# Antibody Fv variants against the RecR Toprim domain

The target is the Toprim domain of recombination protein RecR from *Geobacter metallireducens*.

Target sequence: TSLCVVEEPQDLLAVERTRAFRGRYHVLQGALSPLNGVTPDRLRIAELMRRLEEGTVREVVIATNFSVEGETTALYLARQIKPLGIRVTRLAHGIP

Starting Fv, numbered sequentially along each chain: VH: QVQLVQSGAEVKKPGASVKVSCKGSGYDFILYFYHWVRQAPGQRLEWIGEIDAALNIKRYNQKFKGRVTLTVDISASTAYMELSSLRSEDTAVYYCARSLLPPEYLDIWGQGTLVTVSS VL: DVVMTQSPLSLPVTPGEPASISCRSSQSLYQEILGELLNWYLQKPGQSPQLLIYGGSNRYSGVPDRFSGSGSGTDFTLKISRVEAEDVGVYYCMQTLEYPYTFGQGTKVEIK

The two are predicted to dock like this:
Amino acid sequence: TSLCVVEEPQDLLAVERTRAFRGRYHVLQGALSPLNGVTPDRLRIAELMRRLEEGTVREVVIATNFSVEGETTALYLARQIKPLGIRVTRLAHGIP
Amino acid sequence: QVQLVQSGAEVKKPGASVKVSCKGSGYDFILYFYHWVRQAPGQRLEWIGEIDAALNIKRYNQKFKGRVTLTVDISASTAYMELSSLRSEDTAVYYCARSLLPPEYLDIWGQGTLVTVSS
Amino acid sequence: DVVMTQSPLSLPVTPGEPASISCRSSQSLYQEILGELLNWYLQKPGQSPQLLIYGGSNRYSGVPDRFSGSGSGTDFTLKISRVEAEDVGVYYCMQTLEYPYTFGQGTKVEIK
């Protein structure tokens, strides 16, 4: 199946309105910001990796915001996910 | 100065274990992945595995079939590789290297640690 | 495992002349977000490998502009526009698309 990764709960609704994705969601509860002390361990990334280890996800769509933090997060996640044989793609959605 | 400094050469008998250290300095250790790569005499470079220092997530080349363990000690800014059940074909120079976020590339390498396995 | 095949395996060169090294992978190394997951390293005699090119074509900081990388998918090339004595050593390509990460056999460049 497909899993869409967003930063915050309200971003899920934004993605739903575009009709660009059908499937399940994972909410990170933030975005990477090393200069502000938000490192990977501060986000729900470990939980995401555990969901992917279940083996049912074939595609991850990264829909973090189109911001410096959102792009940094997308690159980090792609690095972690690509070697698992899961297709990983980027979806930019509207920024509120 | 950004660098990785590895522990010294080891001579081991078959069946023993070796633990190689890799100390990073001059940068924020937790922001990187630490890879281990070996080179047997006359052979190509061979990737052993990697560890994500921030999440403690480890990935291994299955060729080593659970003989390798990667760890980090963040307070000491040091990565470790332990290889057990050593065989003569494990004789090689073992390198550590770091990578940052994408693009994923090994930009800084340690000086290498020669591990010799002989009966 | 992704198999990386380099050619030639030995490349004697005359100083000042160009050199070209081929690297082919058993599957495409392109990833939609990360680009071409192919890197080039040089291991000079008695030294650790050092990064030259990442992402197929990007020169790492401090690498002279006589080095260039090109290619995509399964076929990649490293070129040295004018070989210098300090360029001798073994050149390796490496893929980082899938575990285990793998290297080519190496291409030994030496002055003839």
């Amino acid at each position: 199946t497909s899993l869409c990764v967003v930063e915050e709960p309200q971003d899920l609704l934004a993605v739903e309105r575009t009709r660009a994705f059908r499937g399940r969601y994972h909410v990170l509860q933030g975005a990477l910001s090393p200069l502000n002390g938000v490192t990977p361990d501060r986000l729900r990334i470990a939980e995401l990796m555990r969901r992917l280890e279940e083996g049912t996800v074939r595609e991850v769509v990264i829909a973090t915001n189109f911001s410096v933090e959102g792009e940094t997060t997308a690159l980090y996640l792609a690095r972690q996910i690509k070697p698992l044989g899961i297709r990983v793609t980027r979806l930019a959605h509207g920024i509120p | 100065q950004v660098q990785l400094v590895q522990s010294g050469a080891e001579v081991k008998k078959p069946g023993a274990s070796v633990k190689v250290s890799c100390k990073g300095s001059g940068y924020d250790f937790i922001l990187y992945f630490y890879h281990w790569v070996r080179q047997a005499p006359g052979q190509r470079l061979e990737w052993i595995g990697e560890i994500d220092a921030a999440l403690n997530i480890k990935r291994y080349n299955q060729k080593f079939k659970g003989r390798v363990t990667l760890t980090v000690d963040i307070s000491a800014s040091t990565a470790y590789m332990e290889l057990s059940s050593l065989r003569s074909e494990d004789t090689a120079v073992y390198y550590c290297a770091r990578s940052l976020l994408p693009p994923e590339y090994l930009d800084i390498w340690g000086q290498g640690t020669l591990v010799t396995v002989s009966s | 495992d992704v198999v990386m095949t380099q050619s030639p395996l030995s490349l004697p060169v005359t100083p000042g002349e160009p050199a070209s090294i081929s690297c082919r992978s058993s599957q495409s190394l392109y990833q939609e977000i990360l680009g071409e997951l192919l890197n080039w390293y040089l291991q000079k005699p008695g030294q650790s490998p050092q990064l030259l090119i990442y992402g197929g074509s990007n020169r790492y900081s401090g690498v002279p502009d006589r080095f260039s990388g090109s290619g995509s998918g399964t076929d990649f090339t490293l070129k040295i526009s004018r070989v210098e004595a300090e360029d001798v050593g073994v050149y390796y390509c490496m893929q980082t698309l899938e575990y285990p990460y793998t290297f080519g056999q190496g291409t030994k460049v030496e002055i003839k």

Every structure and every effect on binding described here comes from computational prediction, not from measurement.

## 1. Heavy-chain P103E

With heavy-chain P103E, in CDR-H3, the Fv is predicted to bind far worse than the starting design. The proline has no stable contact with the target, and the variant cannot be placed reliably, so contacts do not explain the loss. Proline restricts the backbone, and replacing it in this sequence may disturb the loop. The starting sequence remains the working design.

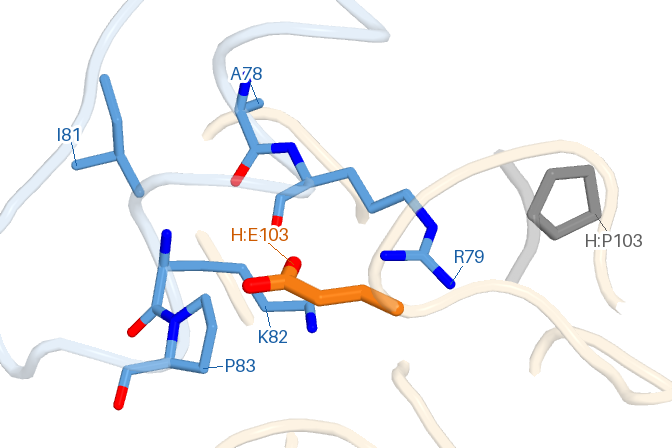
Heavy-chain P103E overlaid on the earlier pose near target R79, K82 and P83, with the old side chain gray, the new one orange and target residues blue. Dashes in these pictures mark polar contacts in a single prediction; only those that persist from model to model count as bonds in the text.

## 2. Heavy-chain E104M

The calculation strongly disfavors heavy-chain E104M. This CDR-H3 glutamate lies against target R79 and forms salt bridges with it and target K82. Methionine offers similar reach without the charge, and the variant has no dependable binding geometry. Leaving the basic side chains without this partner is a likely cause.

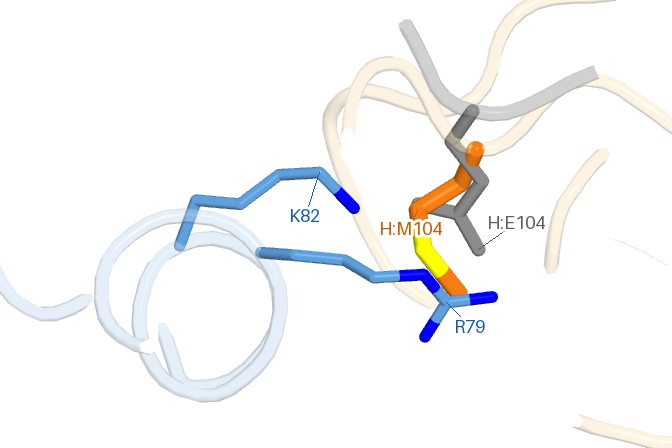
Heavy-chain E104M superimposed on the earlier pose, with target R79 and K82.

## 3. Heavy-chain E104W

Heavy-chain E104W gives a much poorer predicted binder. Tryptophan can stack against cationic groups, but here no convincing arrangement replaces the glutamate's salt bridges to target R79 and K82. The missing charge probably matters again, and the ring's bulk may add to the problem.

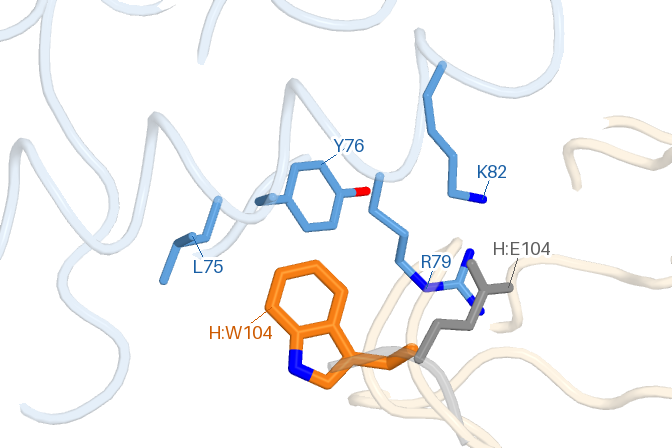
Heavy-chain E104W overlaid on the earlier pose, with target L75, Y76, R79 and K82.

## 4. Light-chain E98D

The modelled interaction gets much weaker with light-chain E98D, in CDR-L3. The glutamate makes no persistent target contact, and the variant's position on the target is uncertain. Aspartate keeps the charge and is just one methylene shorter, and the contacts offer no explanation for so large an effect.

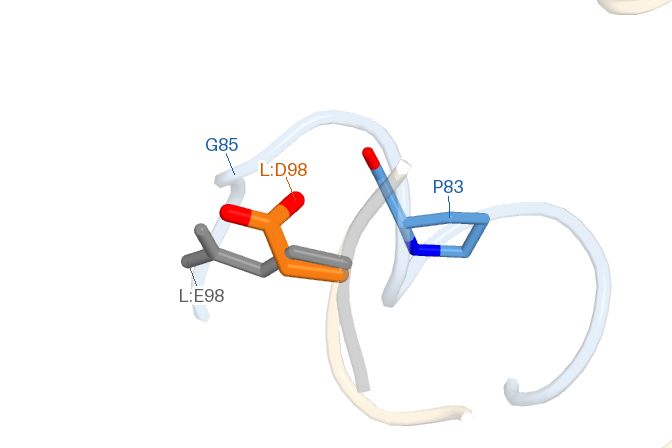
Light-chain E98D superimposed on the earlier pose, near target P83 and G85.

## 5. Heavy-chain E104I

Heavy-chain E104I is predicted to bind far worse. Branched, nonpolar isoleucine cannot pair with target R79 and K82 as glutamate does, and no reliable complex emerges. Flexible, aromatic and branched replacements all fare badly, which points to their shared lack of a carboxylate. The working design is still the starting sequence.

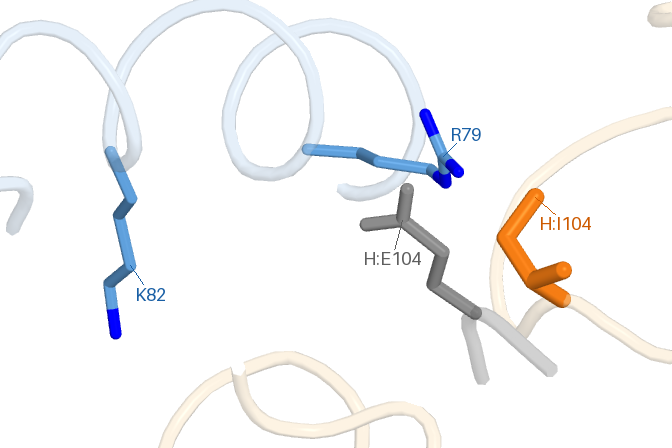
Heavy-chain E104I beside target R79 and K82.

## 6. Heavy-chain P102S

Heavy-chain P102S, in CDR-H3, makes a better predicted binder. Serine rests against target L75 just as proline does, while the backbone of nearby heavy-chain L100 gains a hydrogen bond to target R79. Removing the proline ring may let the loop settle into a better fit around that arginine. The edit joins the working design.

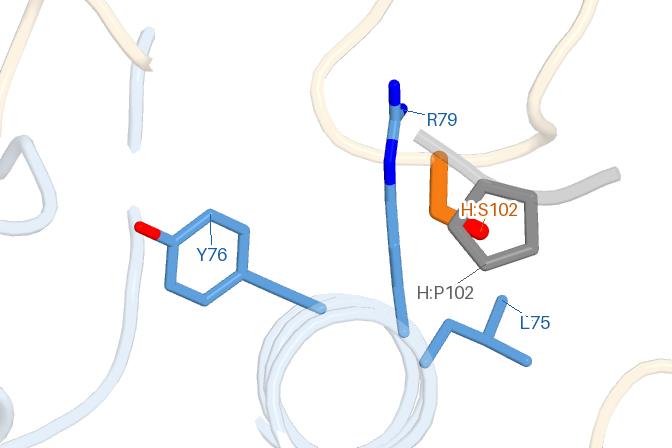
Heavy-chain P102S with target L75, Y76 and R79.

## 7. Heavy-chain P103E beside S102

Made on the working design that now carries S102, heavy-chain P103E is strongly favored by the calculation. Where proline has no lasting contact, the new residue hydrogen-bonds to target R79 through its backbone. Heavy-chain D52 also comes to lie against target Y76.

The glutamate forms no salt bridge, so the benefit may owe more to loop geometry than to charge. The same edit is strongly disfavored in variant 1, where its neighbor is still proline: an edit's effect can depend on the sequence around it. The working design now carries heavy-chain P102S/P103E.

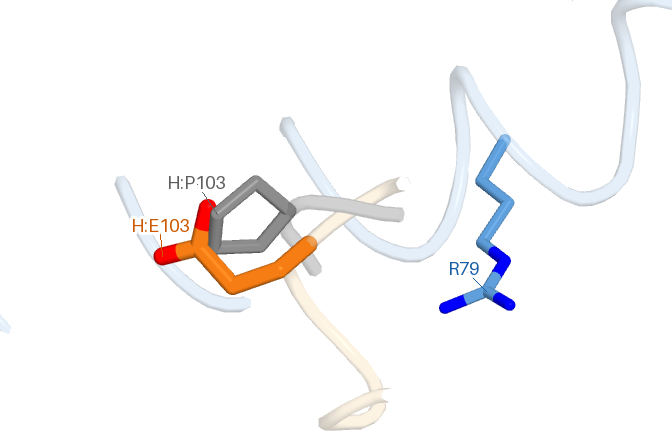
Heavy-chain P103E beside target R79.

## 8. Light-chain E32M

Predicted binding is essentially unchanged by light-chain E32M, in CDR-L1. Both side chains lean on target T89, and in the variant heavy-chain R59 gains a hydrogen bond to the backbone of target Q80. The glutamate's initial salt bridge to target R87 is already absent from the working design, which may be why its charge is dispensable. The edit is not carried forward.

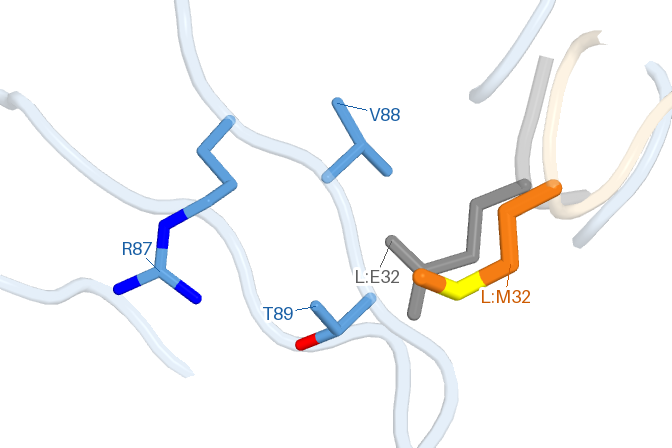
Light-chain E32M with target R87, V88 and T89.

## 9. Light-chain I33T

Light-chain I33T weakens the modelled interaction. This CDR-L1 isoleucine sits against both helix residue A78 and strand residues V88, T89 and R90 of the target. Threonine keeps the helix contact but trades the strand packing for a hydrogen bond to the target V88 backbone. Light-chain L37 also loses touch with target K82. The polar bond apparently does not repay the lost packing, and isoleucine stays.

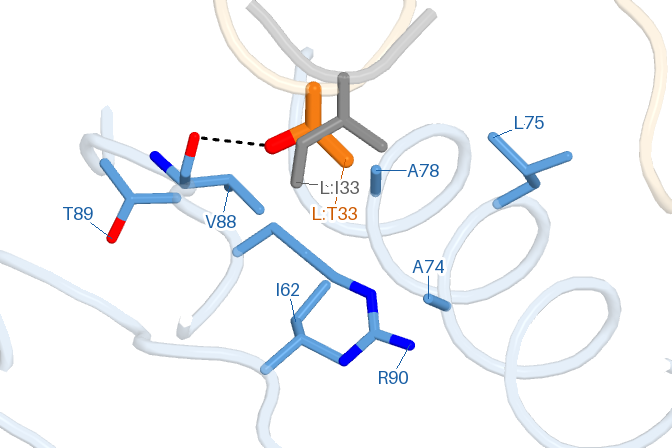
Light-chain I33T among target A78, V88, T89 and R90.

## 10. Heavy-chain F33L

The variant with heavy-chain F33L, in CDR-H1, is predicted to bind worse. Phenylalanine covers Y76, R79 and Q80 on the target helix, whereas leucine reaches only R79. The salt bridge from heavy-chain E50 to target R79 disappears, as does the packing of heavy-chain D52 and S102. A hydrogen bond gained between light-chain Q31 and the target V88 backbone does not compensate. The broad ring probably helps seat its neighbors, and it is retained.

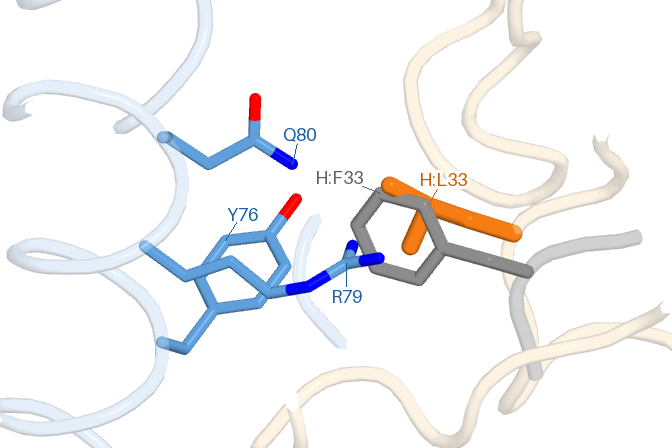
Heavy-chain F33L facing target Y76, R79 and Q80.

## 11. Light-chain Y101P

Light-chain Y101P, in CDR-L3, is neither favored nor disfavored by the calculation. Tyrosine hydrogen-bonds to target K82, while proline makes no stable contact. Heavy-chain E50 loses its salt bridge to target R79, but heavy-chain R59 now bonds to the target Q80 backbone and touches target P83. These gains may offset the losses. The working design keeps tyrosine.

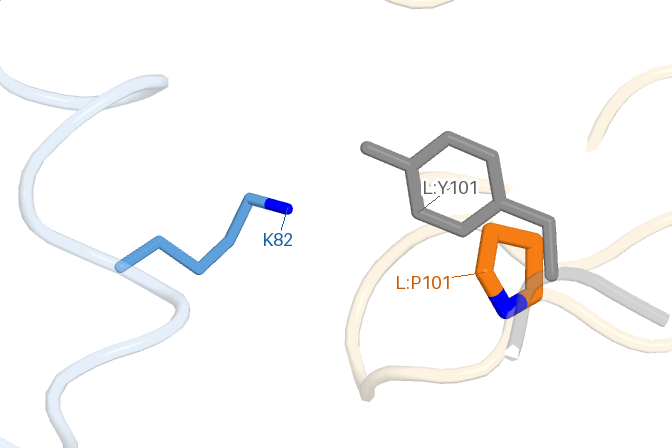
Light-chain Y101P beside target K82.

## 12. Heavy-chain A54K

Heavy-chain A54K, in CDR-H2, yields a far poorer predicted binder. Alanine fits against target P40; lysine instead lies along target D41 and forms a salt bridge with it. Heavy-chain D52 stops packing against target Y76, although light-chain Q31 gains a bond to the target V88 backbone. A close fit by a small residue seems worth more here than an added charge pair, so alanine remains.

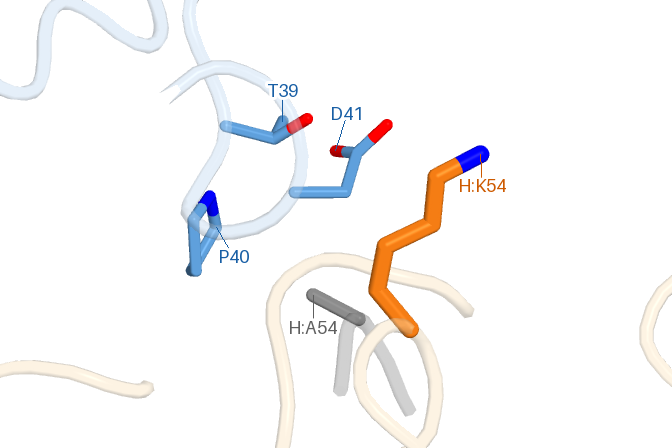
Heavy-chain A54K with target T39, P40 and D41.

## 13. Heavy-chain L55Y

With heavy-chain L55Y, also in CDR-H2, the modelled interaction becomes much weaker. Leucine nestles among target P40, D41, I45 and Y76. Tyrosine retains target P40 and D41 but meets A46 in place of I45 and Y76. Packing is also lost at heavy-chain D52 and at light-chain L34 and L37, suggesting that the larger ring shifts the whole Fv. The edit is set aside.

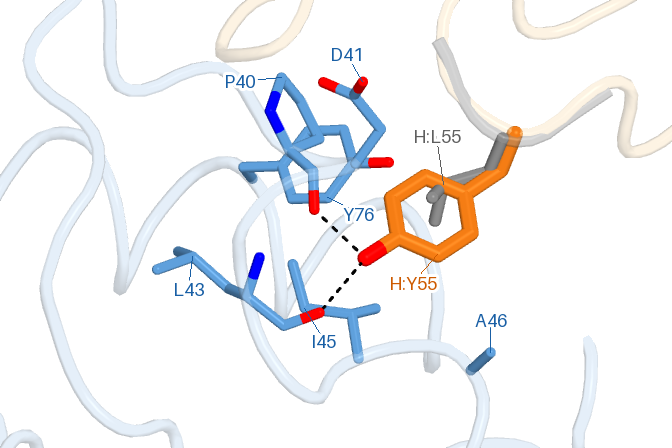
Heavy-chain L55Y among target P40, D41, I45, A46 and Y76.

## 14. Heavy-chain F33M

Heavy-chain F33M is disfavored by the calculation. Like leucine, methionine holds target R79 but gives up Y76 and Q80. Heavy-chain E50 loses its salt bridge, and heavy-chain D52 and L55 no longer pack against target Y76. New contacts, including heavy-chain I57 with target M49, fall short of making up the difference. Both replacements suggest that hydrophobicity alone cannot stand in for the aromatic ring, which stays.

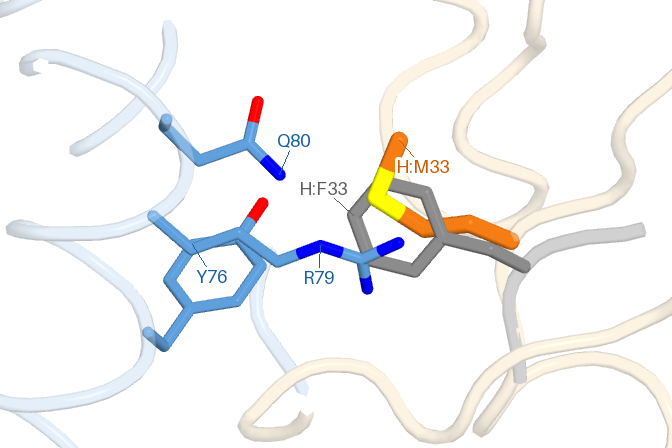
Heavy-chain F33M facing target Y76, R79 and Q80.

## 15. Heavy-chain L55F

The Fv carrying heavy-chain L55F is predicted to bind much worse. Phenylalanine preserves leucine's contacts with target P40, D41 and Y76 but misses I45. Heavy-chain F33 loses its hold on target Y76 and Q80, and heavy-chain D52 its packing against target Y76. Since both aromatic residues fare poorly, ring size and shape are a likelier cause than tyrosine's hydroxyl. Leucine is kept.

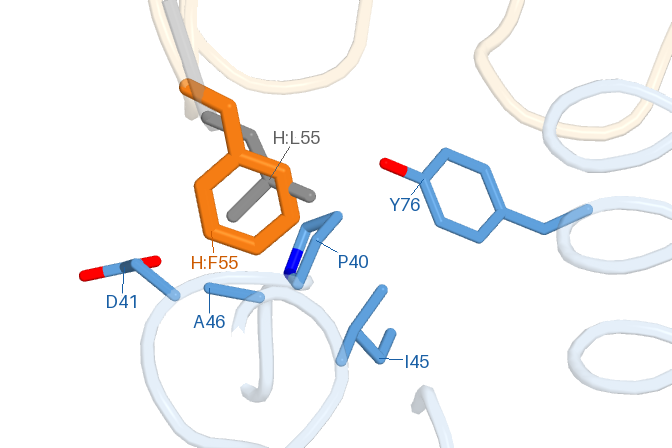
Heavy-chain L55F with target P40, D41, I45, A46 and Y76.

## 16. Heavy-chain D52Y

Heavy-chain D52Y, in CDR-H2, greatly weakens the modelled interaction. Aspartate hydrogen-bonds to target Y76 and Q80 and lies against the former. Tyrosine abandons these for target P40, which heavy-chain A54 then ceases to touch. Heavy-chain F33 and H35 lose contacts too, despite gains elsewhere such as a bond from heavy-chain R59 to target Q80. The ring appears to break a compact polar network and displace a neighbor. Aspartate stays.

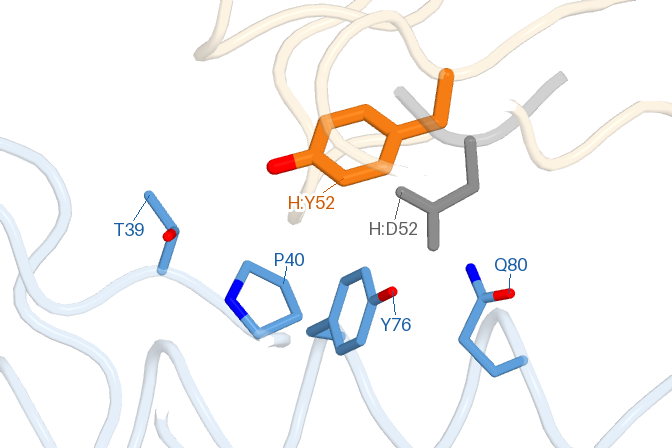
Heavy-chain D52Y with target T39, P40, Y76 and Q80.

## 17. Heavy-chain L100F

With heavy-chain L100F, in CDR-H3, the Fv is predicted to bind better. Leucine engages the target only through a backbone hydrogen bond to R79. Phenylalanine keeps that bond and reaches P34 in a target loop, while heavy-chain L101 adds its own backbone bond to target R79. Aromatic faces pack well against proline rings, which plausibly contributes to the gain. The edit enters the working design.

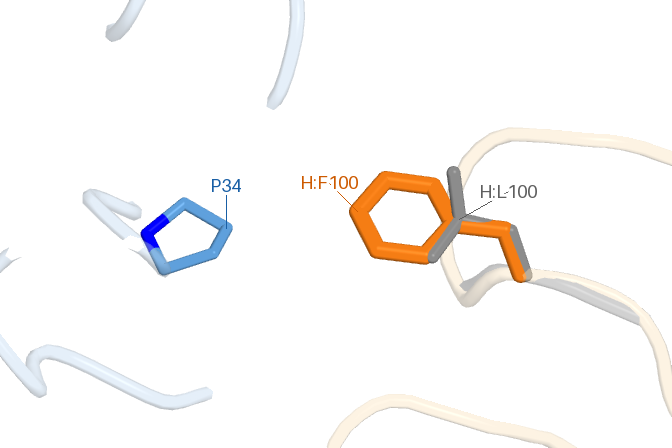
Heavy-chain L100F beside target P34.

## 18. Heavy-chain S99D

Heavy-chain S99D, in CDR-H3, leaves predicted binding about the same. Serine's hydrogen bond to target R79 becomes a salt bridge, and heavy-chain S102 gains contact with target T72. However, heavy-chain H35 and L101 lose their hydrogen bonds to that arginine. Around such a well-supplied residue, a new partner may simply displace existing ones. Serine is retained.

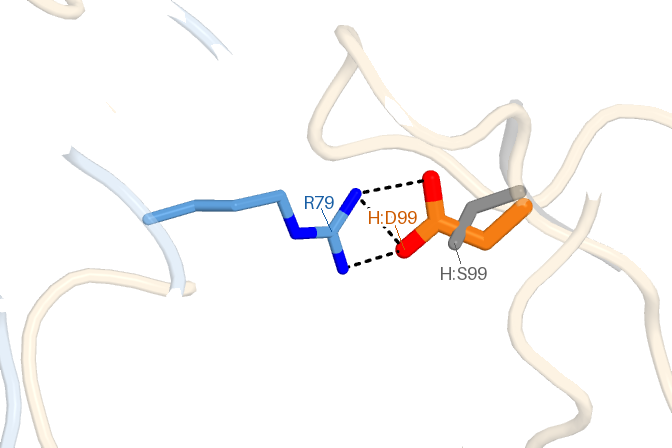
Heavy-chain S99D beside target R79.

## The final design and what the target wants

The best design overall carries heavy-chain L100F/P102S/P103E with an unchanged light chain, and it is predicted to bind far better than the starting Fv.

Final sequence: VH: QVQLVQSGAEVKKPGASVKVSCKGSGYDFILYFYHWVRQAPGQRLEWIGEIDAALNIKRYNQKFKGRVTLTVDISASTAYMELSSLRSEDTAVYYCARSFLSEEYLDIWGQGTLVTVSS VL: DVVMTQSPLSLPVTPGEPASISCRSSQSLYQEILGELLNWYLQKPGQSPQLLIYGGSNRYSGVPDRFSGSGSGTDFTLKISRVEAEDVGVYYCMQTLEYPYTFGQGTKVEIK

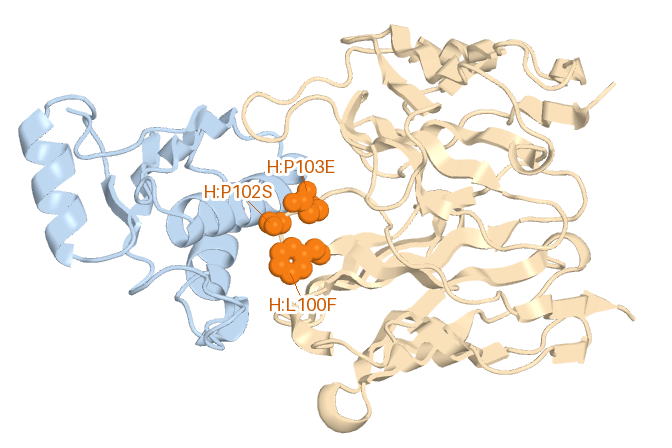
The final complex, with the target pale blue, the binder pale orange and the side chains of heavy-chain L100F/P102S/P103E as orange spheres.

The predictions favor a binder that surrounds target R79 with acids and hydrogen-bond partners. Heavy-chain E50 and E104 supply salt bridges, while heavy-chain H35, S99 and the backbone of F100, L101 and E103 supply hydrogen bonds. Heavy-chain E104 also pairs with target K82, and every hydrophobic replacement tried there is strongly disfavored. Elsewhere in CDR-H3, the calculation prefers an aromatic ring at heavy-chain 100 to reach target P34, serine over proline at 102, and glutamate at 103 once that serine is present.

Around this center, the predictions reward close fit. They favor an aromatic ring at heavy-chain 33 across target Y76, R79 and Q80, and a short hydrogen-bonding aspartate at heavy-chain 52. Small alanine suits heavy-chain 54 against target P40, and leucine suits heavy-chain 55 against target I45 and Y76. Nonpolar isoleucine at light-chain 33 spans the target's helix and strand, with light-chain L34 lying along the helix. Light-chain 32 and 101 appear more tolerant, though only one replacement is tried at each.

The predictions argue against adding bulk at heavy-chain 52, 54 or 55, removing the ring at heavy-chain 33, making light-chain 33 smaller and polar, or shortening light-chain E98. In these variants, a new salt bridge or hydrogen bond brings no predicted gain when it comes at the cost of established contacts.